Editing a Minibinder Against a Bacterial CENP-V/GFA Domain-Containing Protein

The most distinctive residue of this site is an arginine on a loop of the target: large, positively charged, and open to both acidic and aromatic partners. Around it lie a greasy patch built from strands, several acidic residues, and the first methionine of the chain. The target is a CENP-V/GFA domain-containing protein from bacteria, and the binder is a minibinder of 88 residues. No laboratory measurement was made; the structures and the effects on binding are all computational predictions. Edits were tried in turn on the best design so far, the current lead, and were carried forward only if the variant was predicted to be better.

Target sequence: MALLTHRGSCHCGAVRFEVDADLEAGTLRCNCSICRKTRAWLALVPADRFRLLAGEEMLADYRFGPGRIRHRFCRSCGVRPFGMSTDGRSVAVQITCLDDLSPEQLAALPIVYVDGANDRFDRPPALTSWL

Starting binder sequence: QRESMSFKELRKKIKKKKKGDKKVQRLADRYVRGFLKYYGDTIYDDEFGRFLAYQARRILRELGRVLSPKVRRRLRRFIRRIERALRQ

This is the structural model for those sequences.
Amino acid sequence: MALLTHRGSCHCGAVRFEVDADLEAGTLRCNCSICRKTRAWLALVPADRFRLLAGEEMLADYRFGPGRIRHRFCRSCGVRPFGMSTDGRSVAVQITCLDDLSPEQLAALPIVYVDGANDRFDRPPALTSWL
Amino acid sequence: QRESMSFKELRKKIKKKKKGDKKVQRLADRYVRGFLKYYGDTIYDDEFGRFLAYQARRILRELGRVLSPKVRRRLRRFIRRIERALRQ
Repeated sequence: MALLTHRGSCHCGAVRFEVDADLEAGTLRCNCSICRKTRAWLALVPADRFRLLAGEEMLADYRFGPGRIRHRFCRSCGVRPFGMSTDGRSVAVQITCLDDLSPEQLAALPIVYVDGANDRFDRPPALTSWL
Repeated sequence: QRESMSFKELRKKIKKKKKGDKKVQRLADRYVRGFLKYYGDTIYDDEFGRFLAYQARRILRELGRVLSPKVRRRLRRFIRRIERALRQ
């Protein structure tokens, strides 16, 4: 894998983090109810590959359903830079919150689409153009 | 950590090569070893685990024919451990 350390933030800059990832290995877009509203575009990483650098006090949580994900958002600017599993083992990082990627780099990233609306993480949904 | 080839670049090399090419095998083995090391021994039994198993099966499908037997077995074992945990 071609690991790089990426730095990211919310919009106002209060929440800052870094993550070690190979984004060329694949990124995720999902059609489930929360992901369609947040416009989630995610790198899913082990928790020990993620480091919060600043702004723990600015982060609030949203949880719903079985409550296995803490959807973390900056209470100042409203941006959701990442979600965390409640068991502490994984982090889903919002790709567009990474500050070291150009539009050309973003456009080139491989995207894996999953049909989370039907609880299928092993196949794409029928419609992906709006994701 | 030693730098390694991206999955996309590795797929391109595989399209041009036959099974048994030792250079392609070394590159594919390095990629898969890096993938396995990145995720470690943690078993994920949630949505992360479901996506991870899906990714690992994509890698096995794309690289399996050029991997060494040892690395191929490690990747299959990795997939089986996650999928077993997901069935629980």

The arginine is R89 of the target. In the starting model the binder's loop between helices 2 and 3 surrounded it: I43 through a backbone hydrogen bond, Y44 by packing, D45 by a salt bridge. Binder helix 2 lay over target M1, with Y38 reaching the backbone of D20. Binder helix 3 set F48, F51 and Y54 against the greasy patch, while E47 paired with target R68 and R50 with target D119.

The first variant looked at I43P, in the binder's loop. Predicted call: reduces binding. I43 had made a backbone hydrogen bond to target R89, whereas P43 only grazed that residue. Binder R50 also lost its hydrogen bond to the backbone of D119, although Y39 gained one to the backbone of L44. Proline's stiff backbone probably suited this loop poorly. I43 stayed.

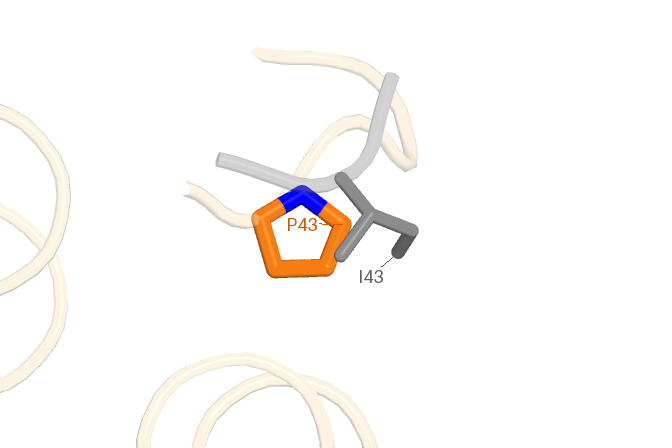
Close-up of I43P, with the old side chain in gray and the new one in orange; target residues are drawn in blue wherever they come close enough, and here none does. In every panel, a dashed line is a polar contact in that particular model; some don't hold up in repeat predictions, and the text doesn't count them.

The comment attached to Y38F, in helix 2 of the binder, was that it seems to hurt binding, by prediction. Y38 had packed on target M1, L3, A21, V45, P46 and R49 and hydrogen-bonded to the backbone of D20. F38 kept most of that packing but had no hydroxyl for the hydrogen bond, which is the likely reason for the loss. Y38 was retained.

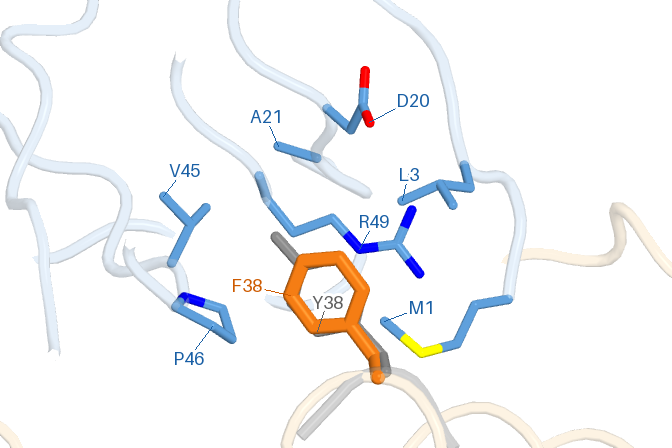
Close-up of Y38F with target residues M1, L3, D20, A21, V45, P46 and R49.

As a result of S4E, in the binder's N-terminal loop, predicted affinity held about level. Both side chains hydrogen-bonded to the backbone of target M1, and E4 added packing on M1 and A2. The extra contact apparently counted for little, and the current lead was unchanged.

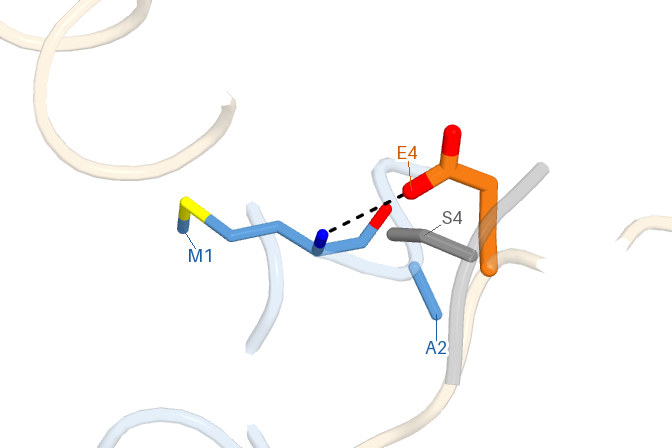
Close-up of S4E with target residues M1 and A2.

With F7Q installed in helix 1, the binder was predicted to prove roughly equivalent to the current lead. F7 had only grazed target E24, and Q7 did little more, brushing E24 and A25. A position so lightly engaged probably has little to lose. F7 remained.

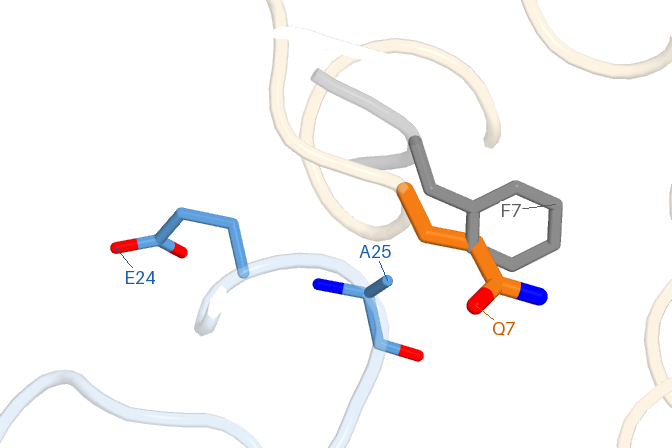
Close-up of F7Q with target residues E24 and A25.

For the binder carrying R50Q, in helix 3, association with the target was predicted to be favored over the current lead. R50 had formed a salt bridge with D119, hydrogen-bonded to its backbone, and packed on F121. Q50 gave up the salt bridge, kept the packing, and hydrogen-bonded to the backbones of both D119 and F121. A neutral, polar side chain seems to suit this spot better than a charged one. Q50 was carried forward in the new current lead.

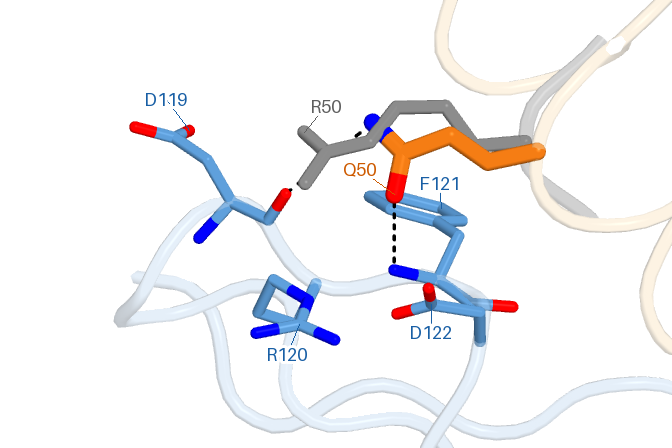
Close-up of R50Q with target residues D119, R120, F121 and D122.

What F48H, F51T, Y54F and R58P, all in helix 3, did to predicted binding was weaken it greatly. In the current lead F48 packed on target L44, V45, P46 and S90; F51 on L28, L44, V112 and V114; and Y54 on V112 and D122, while R58 merely brushed V112. The variant's model was too uncertain to show what replaced those contacts. Putting more polar side chains at 48 and 51 may have cost greasy packing, but the four edits cannot be separated. None was kept.

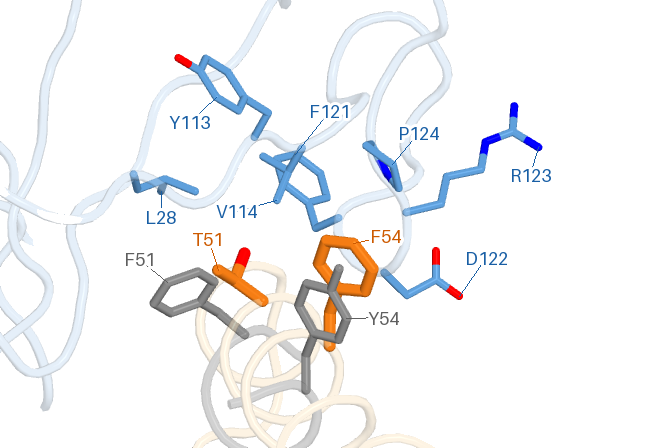
Close-up of Y54F and F51T with target residues L28, Y113, V114, F121, D122, R123 and P124.

The next variant looked at S4E, R11K, Y38F and I43P together. Predicted call: reduces binding, by a wide margin. E4 hydrogen-bonded to the backbone of target M1, and position 11 touched nothing steadily before or after. F38 again lacked the hydrogen bond to D20, while P43 this time kept a backbone hydrogen bond to R89. Elsewhere, the salt bridges from binder D45 to R89 and from E47 to R68 disappeared. Losing those charge pairs probably hurt, though no single edit can be blamed. The current lead stood.

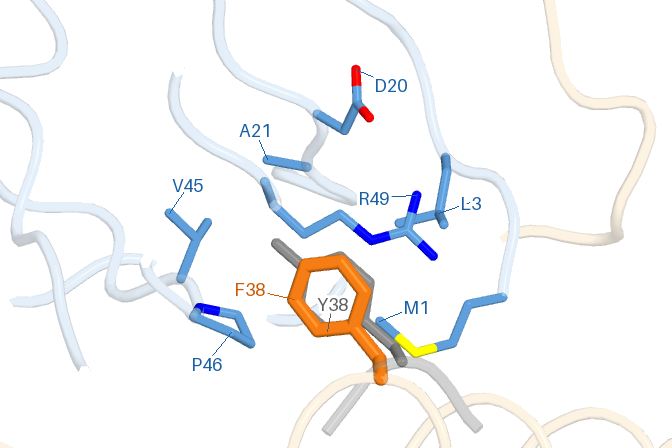
Close-up of Y38F, from the variant with four edits, with target residues M1, L3, D20, A21, V45, P46 and R49.

The comment attached to F35I, Y44K, Q55K and R57L was that together they seem to hurt binding badly, by prediction. I35, in helix 2, still packed on target M1. In the loop, K44 exchanged Y44's packing on R89 for a hydrogen bond to S90. In helix 3, K55 packed on A25 but lost Q55's hydrogen bond to its backbone, and position 57 stayed free of steady contact. The whole pose shifted, and D45 lost its salt bridge with R89. A lysine placed near an arginine would be expected to repel it, which may be part of the cost. All four edits were dropped.

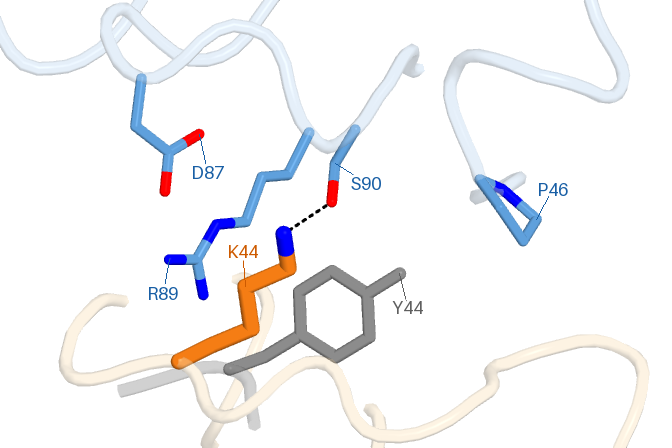
Close-up of Y44K with target residues P46, D87, R89 and S90.

As a result of Y44R, Y54N, Q55Y and R58M, predicted affinity decreased greatly. Before the edits, Y44 packed on target R89, Y54 on V112 and D122, and Q55 hydrogen-bonded to the backbone of A25; R58 barely met V112. The new side chains could not be placed reliably, so the contacts do not explain the result. Like charge between R44 and R89 is one possible contributor. The current lead was unchanged.

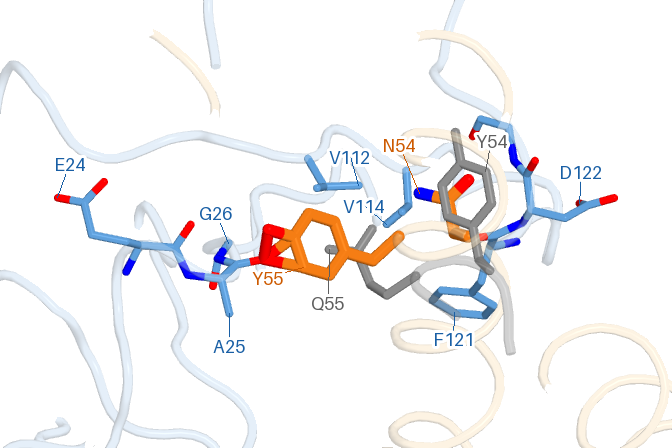
Close-up of Y54N and Q55Y with target residues E24, A25, G26, V112, V114, F121, D122 and R123.

With Y38F installed again, now alone beside Q50, the binder was predicted to prove inferior to the current lead. F38 still packed on target M1, L3, D20, P46 and R49 and gained V45, but lost A21 and the hydrogen bond to the backbone of D20. The missing hydroxyl is again the likeliest reason. Y38 stayed.

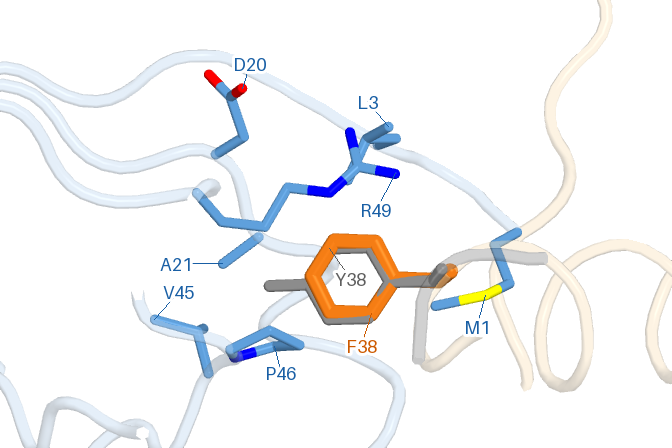
Close-up of Y38F, made on the lead carrying Q50, with target residues M1, L3, D20, A21, V45, P46 and R49.

For the binder carrying M5W, T42E, I43R and Q50M, association was predicted to be disfavored relative to the current lead. W5 merely grazed target M1 and A2, as M5 had. E42 gained a salt bridge with R89, but D45 lost its own, and Y44 no longer packed there. R43 kept the backbone hydrogen bond to R89. M50 packed on R120, F121 and D122 without Q50's hydrogen bonds to the backbones of D119 and F121. Methionine's nonpolar side chain cannot replace those bonds, a plausible part of the loss. Nothing was carried forward.

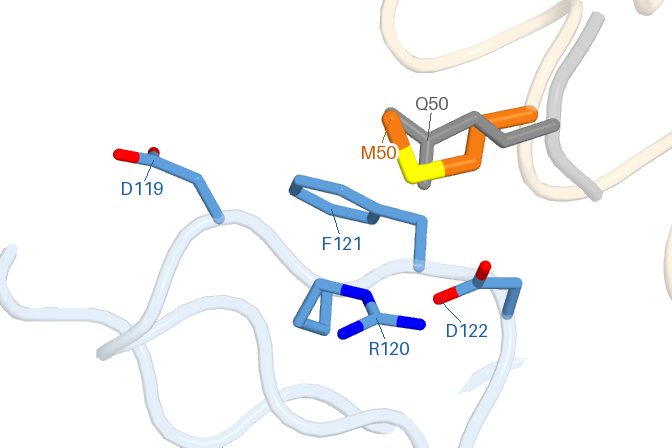
Close-up of Q50M with target residues D119, R120, F121 and D122.

What Y31N, F35L, F51L and R57Q did to predicted binding was weaken it. In helix 2, Y31 and F35 had both packed on target M1; N31 only grazed D22, and L35 only grazed A25. In helix 3, L51 kept L28, L44 and V114, exchanging V112 for F121, and position 57 remained without steady contact. Losing two aromatic partners for M1 may explain much of this, but the edits came as a set. The current lead kept its residues.

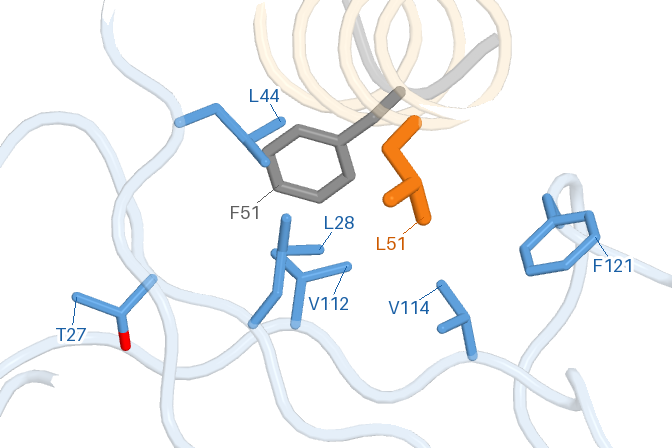
Close-up of F51L with target residues T27, L28, L44, V112, V114 and F121.

Another variant looked at F7Y, G34E, F35W and D41K. Predicted call: enhances binding. Y7 just touched target E24. In helix 2, E34 packed on M1 and hydrogen-bonded to its backbone, where G34 had barely met it, and W35 packed on M1 as F35 had. K41, in the loop, formed a salt bridge with D48, which D41 had not engaged. Binder S6 also gained a hydrogen bond to E24, while Q55 lost its bond to the backbone of A25. Replacing an acid with a base near D48 makes sense by charge, yet the gain belongs to the set. All four edits joined Q50 in the new current lead.

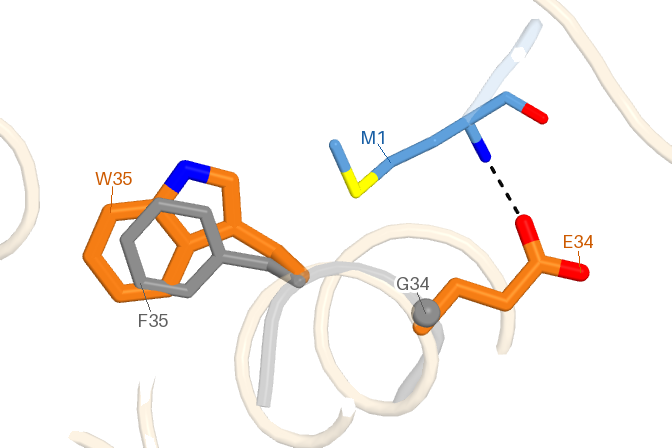
Close-up of F35W and G34E with target residue M1.

The comment attached to W35E, Y39M, I43E and F51I was that they seem to hurt binding badly, by prediction. W35 had packed on target M1, and F51 on L28, L44, V112 and V114; Y39 and I43 made only light contacts. The variant's side chains could not be placed with confidence, so the contacts leave the cause open. Exchanging a large aromatic for a charged group at 35 is one suspect. The current lead held.

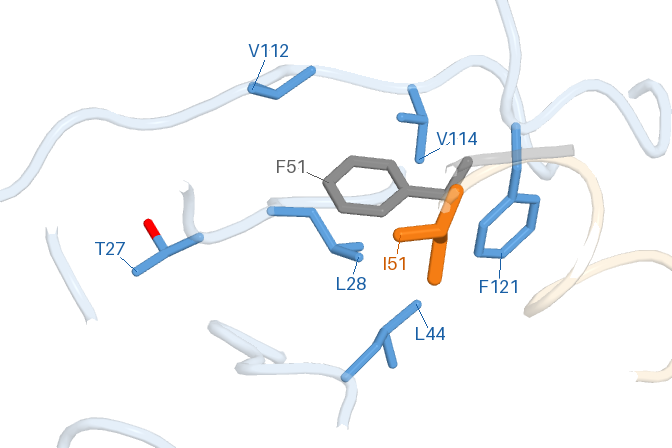
Close-up of F51I, the variant laid onto the earlier design's pose, with target residues T27, L28, L44, V112, V114 and F121.

As a result of M5L, Y31F, Q50H and Y54K, predicted affinity decreased greatly. L5 kept the backbone hydrogen bonding at target M1 and extended it to A2, and F31 still packed on M1. In helix 3, H50 packed on F121 but lost both backbone hydrogen bonds, to D119 and F121, and K54 kept V112 while losing D122 and R123. The missing hydrogen bonds at 50 probably contributed, though the edits were not tested apart. All four were dropped.

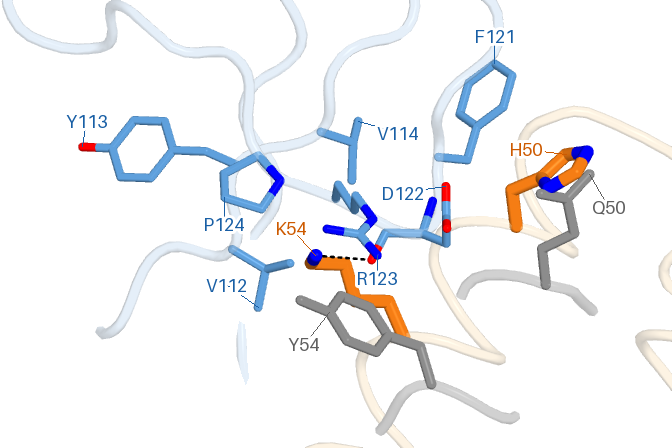
Close-up of Y54K and Q50H with target residues V112, Y113, V114, F121, D122, R123 and P124.

With E47P installed at the start of helix 3, the binder was predicted to prove inferior. E47 had formed a salt bridge with target R68 and packed on F121, despite lying near the like-charged D119. P47 kept only the packing. The salt bridge from K41 to D48 and the hydrogen bond from S6 to E24 were lost as well. Proline has no charge to offer R68, the simplest explanation. E47 stayed.

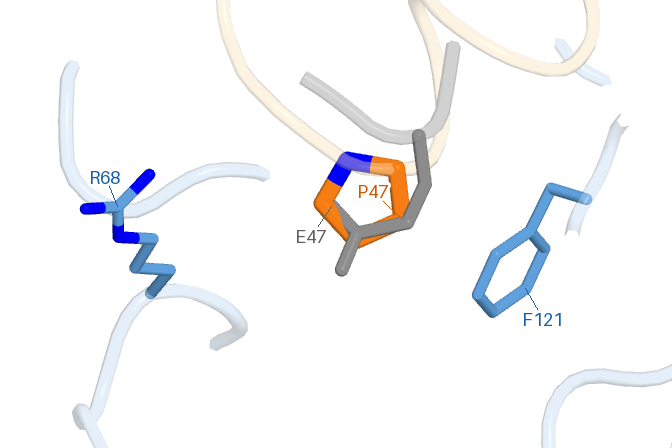
Close-up of E47P with target residues R68 and F121.

For the binder carrying Y7W, K41Y, D46E and E47D, association was predicted to be disfavored relative to the current lead. W7 still only grazed target E24. Y41 lost the salt bridge with D48, E46 moved away from D87 to brush R68 and D119, and D47 packed on C30 instead of engaging R68 and F121. The pose shifted too. Aspartate is shorter than glutamate, which may have cost the pairing with R68, but the edits are entangled. None was adopted.

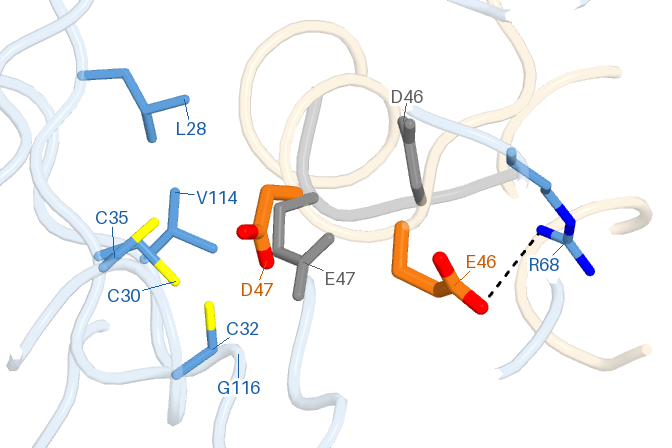
Close-up of E47D and D46E, the old binder laid onto the new pose, with target residues L28, C30, C32, C35, R68, V114 and G116.

What K12R, V24L, Y44P and E47P did to predicted binding was weaken it. Positions 12 and 24, in helices 1 and 2, had no steady target contact before or after. P44 gave up packing on R89 and barely touched S90; P47 packed on I69 and F121 without the salt bridge to R68. Losing E47's charge probably mattered, as it had when proline was tried there alone. The current lead was unchanged.

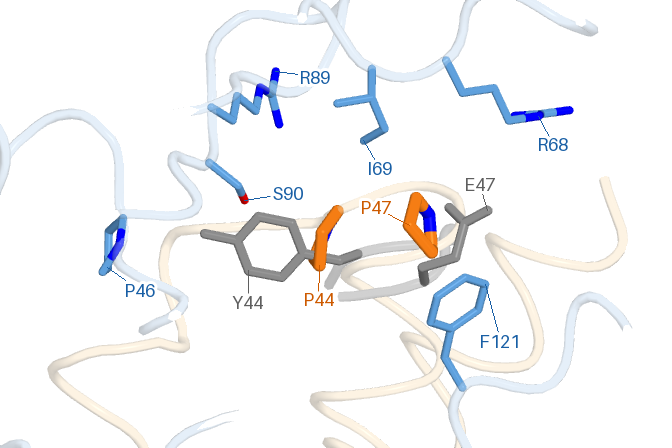
Close-up of E47P and Y44P with target residues P46, R68, I69, R89, S90 and F121.

The next variant looked at I43E, Y44L, E47I and Q50H. Predicted call: reduces binding, by a wide margin. E43 formed a salt bridge with target R89 but also sat near the like-charged D87. L44 touched nothing steadily, I47 packed on L28 in place of pairing with R68, and H50 kept F121 but neither backbone hydrogen bond. The pose shifted, and K41 lost D48. One new charge pair apparently could not offset the contacts given up. The edits were not carried forward.

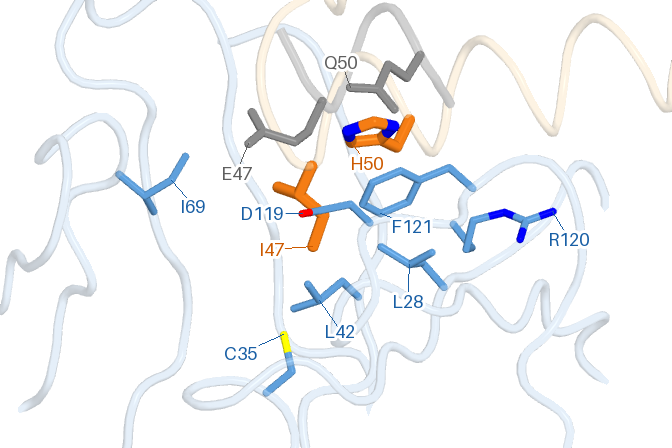
Close-up of Q50H and E47I with target residues L28, C35, L42, I69, D119, R120 and F121.

The best design overall was therefore the lead carrying F7Y, G34E, F35W, D41K and R50Q, predicted to bind better than the starting design.

Final binder sequence: QRESMSYKELRKKIKKKKKGDKKVQRLADRYVREWLKYYGKTIYDDEFGQFLAYQARRILRELGRVLSPKVRRRLRRFIRRIERALRQ

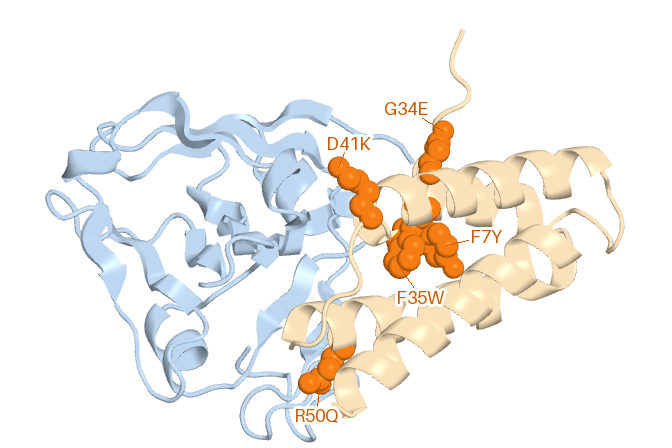
The whole final complex, target in pale blue and binder in pale orange, with the side chains that differ from the start shown as orange spheres.

The predictions favor a binder that meets each part of this target with matching chemistry. Position 38 wants an aromatic ring with a hydroxyl, to cover M1 and reach the backbone of D20; removing the hydroxyl alone was unfavorable twice. Position 50 wants a neutral, polar side chain that can bond to the backbones of D119 and F121: glutamine improved on arginine by itself, while methionine and histidine appeared only in weaker sets. Position 47 wants glutamate for R68, and proline there was unfavorable even alone. Proline is also best avoided at 43.

Other lessons are less certain because edits came together. Positions 31 and 35 appear to want aromatic rings over M1, with glutamate at 34 and lysine at 41, opposite D48, as reasonable companions. Positions 48, 51 and 54 present large, mostly greasy side chains to the strand patch, and every set that altered them was predicted to be weaker. Near R89, tyrosine at 44 and aspartate at 45 look suitable, whereas added positive charge at 44 is a poor bet. Positions 4 and 7 seem tolerant, so effort is better spent elsewhere.